# Substitutions in a minibinder against a SnoaL-like domain protein

A lone histidine sits among aromatic, aliphatic and charged side chains at the site examined here, on a SnoaL-like domain-containing protein from Ferruginibacter sp. Every structure and every effect on binding described below is computed, not measured in an experiment.

Target sequence: MIKNKLMLLIAICMLSLNSPAQVKSNNKNMYQNIANSIFNGWQTGEAGRGYYNFKKYVVADGFQYFSHPLLGNYSGKEAYEKLIGLVKEREVKPNMLKFSNIISYQHNNSFCFQFDSEGKVADGFDYKGYNIIQLEIKEGKLIGFREYFGYINPSWFK

Starting design: GDVTLQQLKAVLDEAERLAARRGPGDRRAQRILDEARQIFGQVLMAYQQFRGAVSSASSPEEAEELERRFRAYKREERARMLELREQLE

Modelled complex:
Amino acid sequence: MIKNKLMLLIAICMLSLNSPAQVKSNNKNMYQNIANSIFNGWQTGEAGRGYYNFKKYVVADGFQYFSHPLLGNYSGKEAYEKLIGLVKEREVKPNMLKFSNIISYQHNNSFCFQFDSEGKVADGFDYKGYNIIQLEIKEGKLIGFREYFGYINPSWFK
Amino acid sequence: GDVTLQQLKAVLDEAERLAARRGPGDRRAQRILDEARQIFGQVLMAYQQFRGAVSSASSPEEAEELERRFRAYKREERARMLELREQLE
Repeated sequence: MIKNKLMLLIAICMLSLNSPAQVKSNNKNMYQNIANSIFNGWQTGEAGRGYYNFKKYVVADGFQYFSHPLLGNYSGKEAYEKLIGLVKEREVKPNMLKFSNIISYQHNNSFCFQFDSEGKVADGFDYKGYNIIQLEIKEGKLIGFREYFGYINPSWFK
Repeated sequence: GDVTLQQLKAVLDEAERLAARRGPGDRRAQRILDEARQIFGQVLMAYQQFRGAVSSASSPEEAEELERRFRAYKREERARMLELREQLE
């Protein structure tokens, strides 16, 4: 009798812990994990180990935007094709980059990763950059990709 | 006229030579050289992105616009690299 009342109390507490706010928090953690996986897949590709772990999250259906400061802004199917075209070029001529100082931020389903990148780019040239990638995620898939790669003139920090 | 990646590399190679003349202890010369290296690296990354976008262009007009944007970008970055090289002279 005491054992049964304790099990019922535990079950009631477990149900209370699954409140709408707690369920919403669990979904946020799931999207954070997915965003981290997508970013790690990008990092693996830029390290010359292939983009499979990035590409598996990228689907044509429902893809929304690809934005790049030099290439422009694209939507829908065209945005998907631009992102995949970028990846294909980098698979042919892979970079050997190491990311460091990674900081991420989240607002709703948008995840922004700030990081430093250093190493060799295609053709063996040295590269050092300060970068931001924004990921838009819906239903466990990447639906938006915005890249900022920056030249930062050191004289601006005097 | 279109700026080639080889022409940009030649500007960088001269900057390397000029910085070497000043010696490894010239911290200002080394910072200038590092900036030139970063500019060239950014152009290489942009080239990869440009080729990817052109390969998926939906029309000859889009491909031409992308090429025009990349030519303008290379011109701007060449000018910046030349300014840095002059600071090493």

The binder is a helical protein of 89 residues, and at the start it has no reliably predicted placement on the target. Each trial makes a substitution in the best design so far.

## 1. M45H

Should M45H be adopted, the target is predicted to be held more weakly. This position on the binder's second helix trades a flexible, nonpolar side chain for a polar ring. Neither version docks convincingly, so contacts cannot explain the difference. M45 stays.

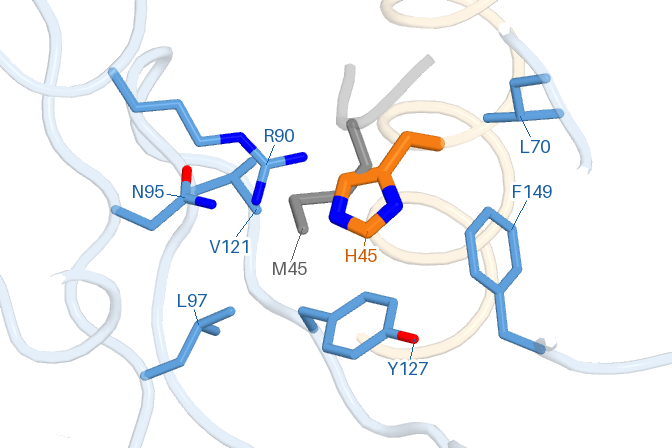
M45H near target residues including V121, Y127 and F149, with the old side chain in gray, the new one in orange and the target's residues in blue. Each close-up shows one of several predicted models, with close polar atoms joined by dashes; only those that persist from model to model count as bonds in the text.

## 2. F40Y

Relative to the best design so far, F40Y is predicted to bind better. The binder now has a credible placement, with Y40 on its second helix resting against the target's F125. Such a pairing buries nonpolar ring surface, but phenylalanine could do the same, and the added hydroxyl has no visible partner on the target. The contacts therefore explain the gain only in part. Y40 is carried forward.

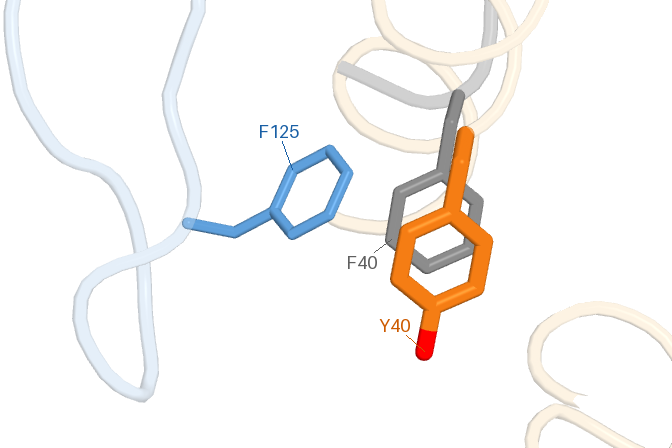
F40Y beside the target's F125.

## 3. Q42N

What is modeled here is Q42N, and it appears to enhance binding. On the second helix, Q42 only grazes the target's Y127 and Y151, whereas N42 hydrogen-bonds to Y127 and lies against F149. The shorter amide may let the helix settle closer to these rings. The binder's M45 and Q49 also reach F149, although Q49 leaves the target's L71, and the binder's Q48 gains a hydrogen bond to the target's R90. N42 is kept.

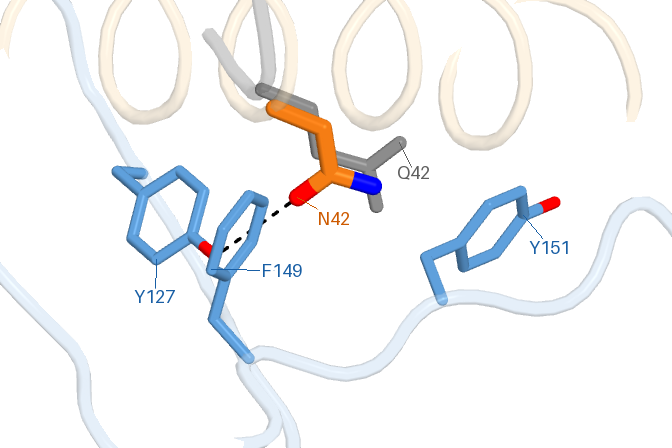
Q42N with the target's Y127, F149 and Y151.

## 4. Q49H

The Q49H variant is expected to bind more avidly than the best design so far. Q49, on the second helix, hydrogen-bonds to the target's H68 and E147 and contacts H68, L86 and F149. H49 keeps that packing and the bond to E147, adds contact with L71, and hydrogen-bonds to R90 instead of H68. A flat ring with polar nitrogens plausibly suits a spot that mixes nonpolar surface with charged groups. H49 is carried forward.

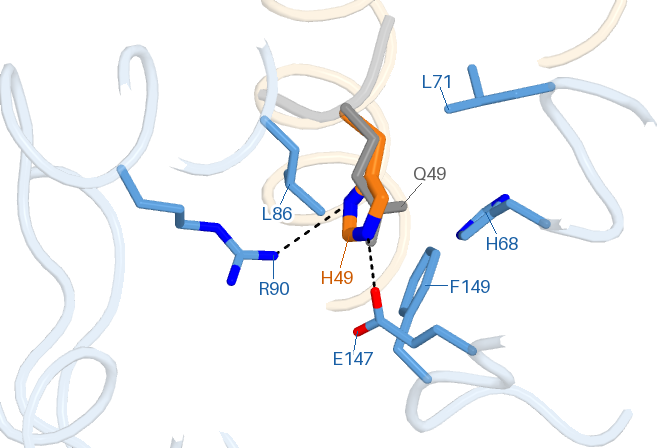
Q49H among the target's H68, L71, L86, R90, E147 and F149.

## 5. Y40F

Should Y40F be adopted, the target is predicted to be held much more weakly. Either ring meets the target's F125, so the visible changes lie elsewhere. The binder's K9 gains contact with F125 while its L12 loses it, and its N42 and M45 lose, respectively, the hydrogen bond to the target's Y127 and the contact with V121. Together with trial 2, this suggests that the hydroxyl indirectly helps to seat the binder. Y40 stays.

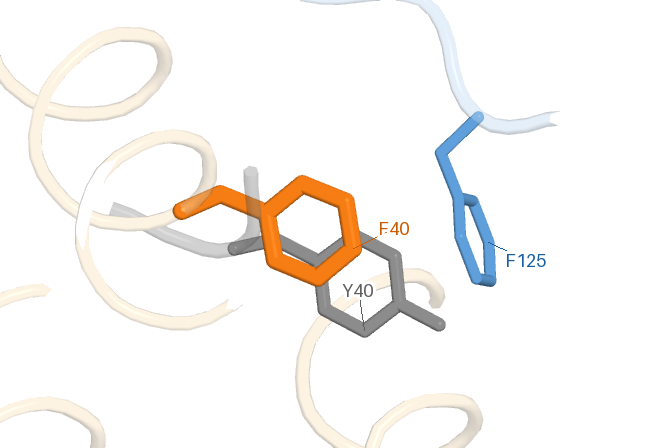
Y40F beside the target's F125.

## 6. L66M

Relative to the best design so far, L66M is predicted to bind far worse. L66, on the binder's third helix, only brushes the target's L71 and Y74, yet with methionine the placement of the whole binder becomes uncertain. Such light contacts do not account for the loss, though branched leucine may help hold the binder's own helices together. L66 is retained.

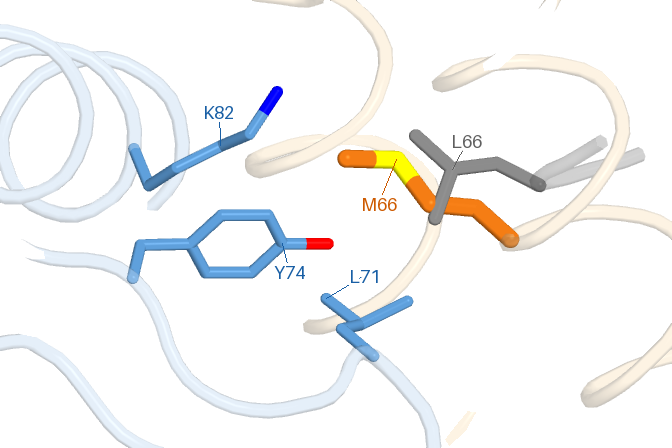
L66M near the target's L71, Y74 and K82.

## 7. E77Q

The modeled substitution E77Q appears to impair binding severely. E77, on the third helix, makes glancing contact with the target's Y151, and neutral Q77 makes no consistent contact. The binder's H49 also loses its hydrogen bond to the target's E147. Removing the charge may shift the binder indirectly, but the local contacts leave the size of the effect unexplained. E77 stays.

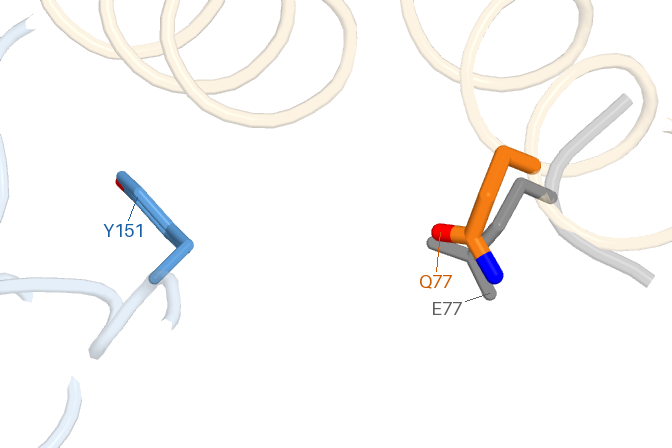
E77Q near the target's Y151.

## 8. Q48E

The Q48E variant is expected to bind far less avidly than the best design so far. Q48, on the second helix, lies against the target's E89 and hydrogen-bonds to R90, N95 and the backbone of K93. With E48, no dependable complex emerges. Glutamate lacks the amide's hydrogen-bond donor and would bring a negative charge beside E89, costs that may outweigh any attraction to R90. Q48 is retained.

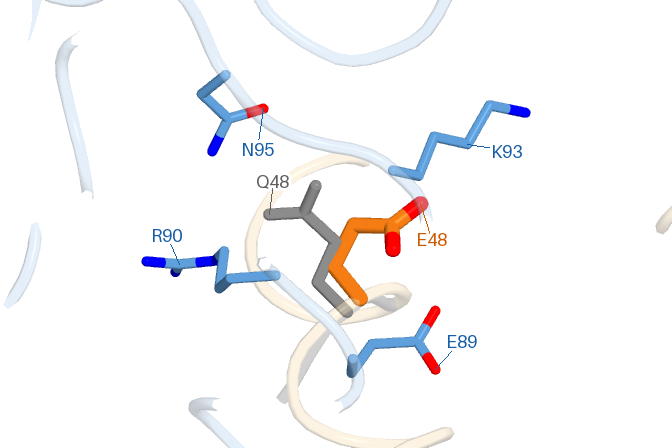
Q48E, laid onto the earlier design's pose, with the target's E89, R90, K93 and N95.

## 9. A53L

Should A53L be adopted, the target is predicted to be held much more weakly. A53, on the second helix, nestles against the target's L71 and K82, while the leucine variant cannot be placed with confidence. The helix probably approaches the target too closely here to accommodate the larger side chain comfortably. A53 stays.

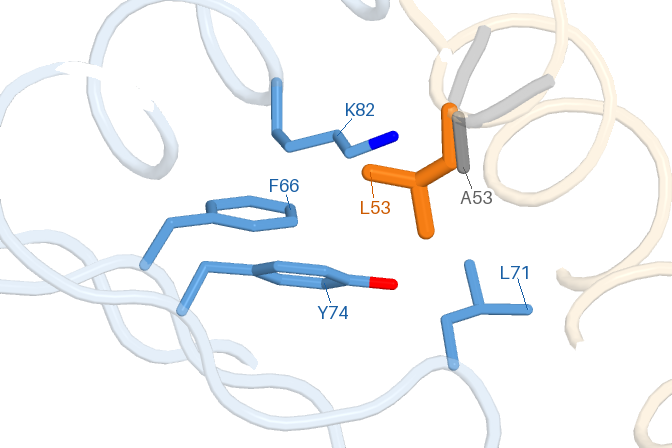
A53L with the target's F66, L71, Y74 and K82.

## 10. F50M

Relative to the best design so far, F50M is predicted to bind far worse. F50, on the second helix, covers the target's L70 and L71, whereas M50 only skims L71. Methionine is also nonpolar, but its narrow, flexible chain seems unable to replace a broad ring across these leucines. F50 is retained.

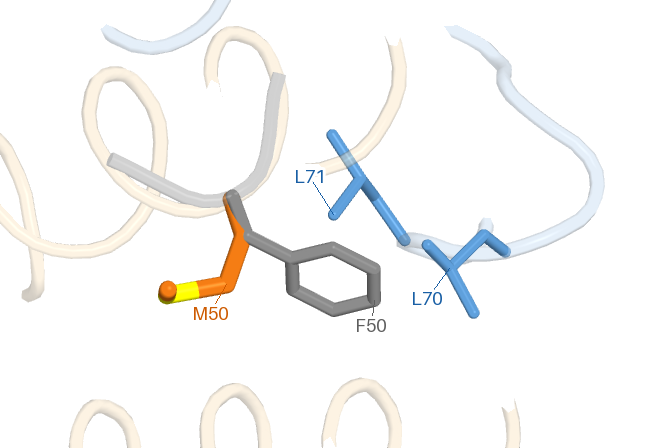
F50M beside the target's L70 and L71.

## 11. L5K

What is modeled in this case is L5K, and it appears to enhance binding. L5, on the binder's first helix, has no lasting contact with the target, while K5 forms a salt bridge with D123 in a target loop. The long, positively charged side chain probably supplies the gain, which comes despite the loss of the hydrogen bond between the binder's H49 and the target's R90. K5 is carried forward.

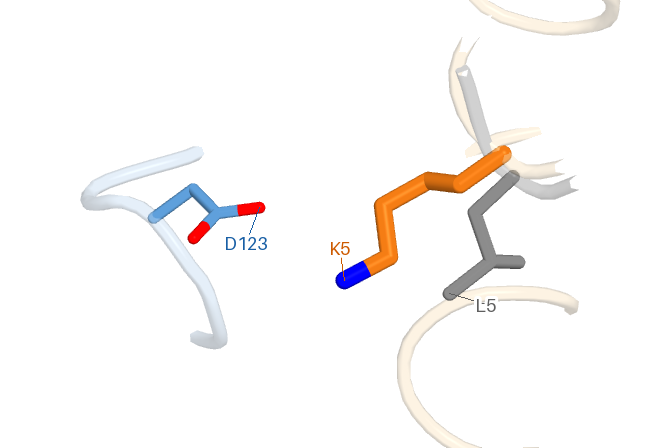
L5K with the target's D123.

## 12. A53L

The A53L variant, now made with K5 present, is expected to bind far less avidly than the best design so far. This time the complex can be interpreted. L53 keeps alanine's contacts with the target's L71 and K82, including a backbone hydrogen bond to K82, and also reaches the target's F66 and Y74.

However, the binder's H49 gives up its packing and its current hydrogen bond with the target's H68, bonding to R90 instead. The binder's E62 loses a hydrogen bond to the target's Y74 and comes close to the like-charged E78. As in trial 9, crowding is a plausible cause, with extra local contact won at the expense of neighboring interactions. A53 stays.

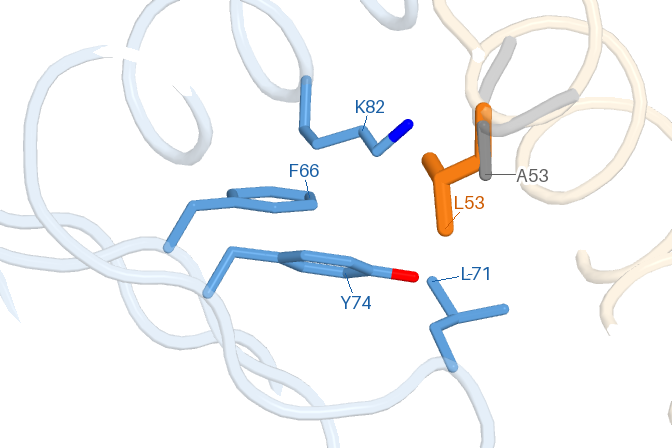
A53L in the K5-containing design, with the target's F66, L71, Y74 and K82.

## 13. S58L

Should S58L be adopted, the target is predicted to be held much more weakly. S58, in the loop between the binder's second and third helices, hydrogen-bonds to the target's E78. With L58, the docking becomes unreliable. Leucine cannot make that bond and would put nonpolar bulk beside a charged group, and it may also disturb the loop. S58 is retained.

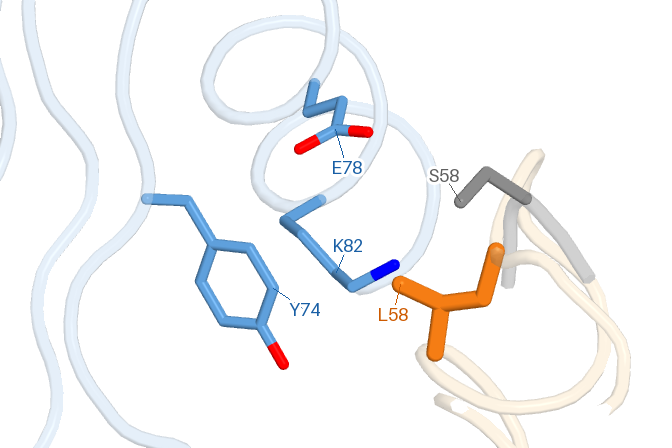
S58L, laid onto the earlier design's pose, with the target's Y74, E78 and K82.

## 14. G41Y

Relative to the best design so far, G41Y is predicted to bind worse. G41, on the second helix, lightly touches the target's F125 and Y127, whereas Y41 spreads over D126, Y127 and K128. The binder's L12, R37 and Y40 all lose contact with F125, although its K5 gains it. The binder's H49 regains its bond to the target's R90, and its E62 nears the like-charged E78. The large ring seems to wedge the helix away from F125. G41 stays.

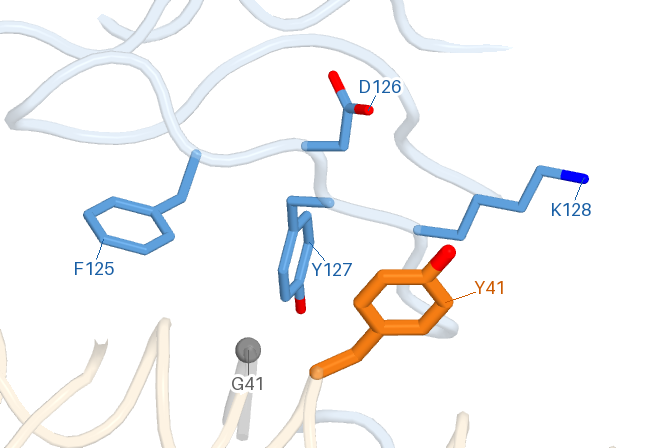
G41Y with the target's F125, D126, Y127 and K128.

## 15. G52L

The modeled substitution G52L appears to impair binding severely. G52, on the second helix, just meets G85, L86 and E89 on a target helix, and the leucine variant has no trustworthy placement. The light contact of glycine probably reflects two helices passing closely, with little room for a bulky side chain. G52 is retained.

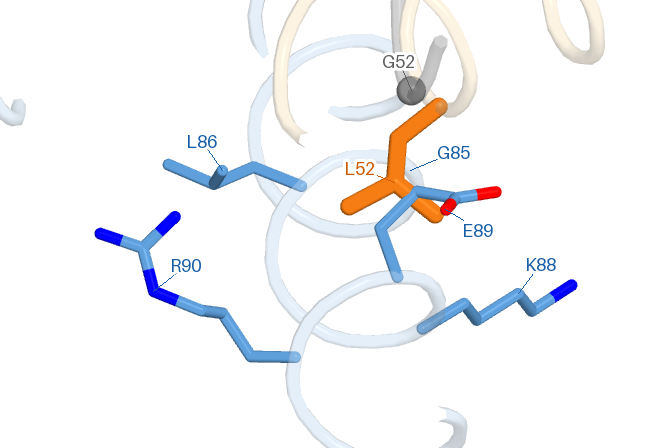
G52L, laid onto the earlier design's pose, with the target's G85, L86, K88, E89 and R90.

## The resulting design

The best design overall is L5K+F40Y+Q42N+Q49H. It is predicted to bind far better than the starting design, and its interface is modeled with confidence.

Final sequence: GDVTKQQLKAVLDEAERLAARRGPGDRRAQRILDEARQIYGNVLMAYQHFRGAVSSASSPEEAEELERRFRAYKREERARMLELREQLE

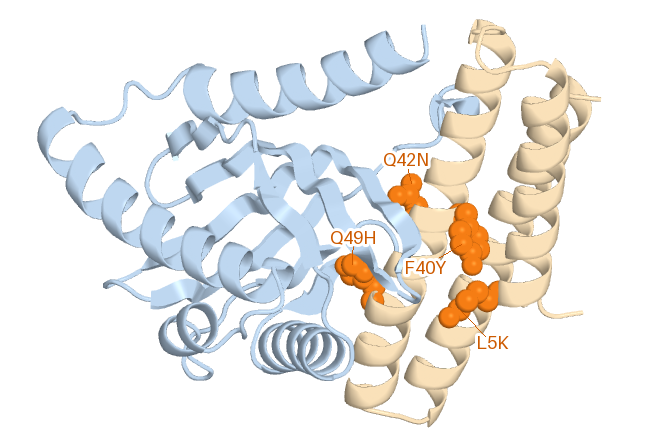
The whole final complex, with the target in pale blue, the binder in pale orange and the side chains that differ from the start as orange spheres.

## What this target wants from a binder

The predictions favor an interface carried by the binder's second helix. Tyrosine is preferred at 40, where it joins the binder's L12, R37 and L44 around the target's F125. A short amide suits 42, bonding to the target's Y127 and the backbone of Y151. Methionine at 45 lies against the target's V121, Y127 and F149. Position 48 calls for a neutral amide facing the target's R90, K93 and N95. Histidine at 49 combines packing with hydrogen bonds to the target's H68 and E147, and phenylalanine at 50 covers the target's L70 and L71.

Toward the edges, the predictions favor complementary polar groups: lysine at 5 for the target's D123 and serine at 58 for its E78. The binder's R51 and E62 also form salt bridges with the target's E89 and K82, respectively, though neither position is varied here.

The models argue against bulk at the binder's G41, G52 and A53, a negative charge at 48, and removal of the hydroxyl at 40 or 58. They also favor keeping the binder's L66 and E77, a reminder that a residue with little target contact is not necessarily free to change.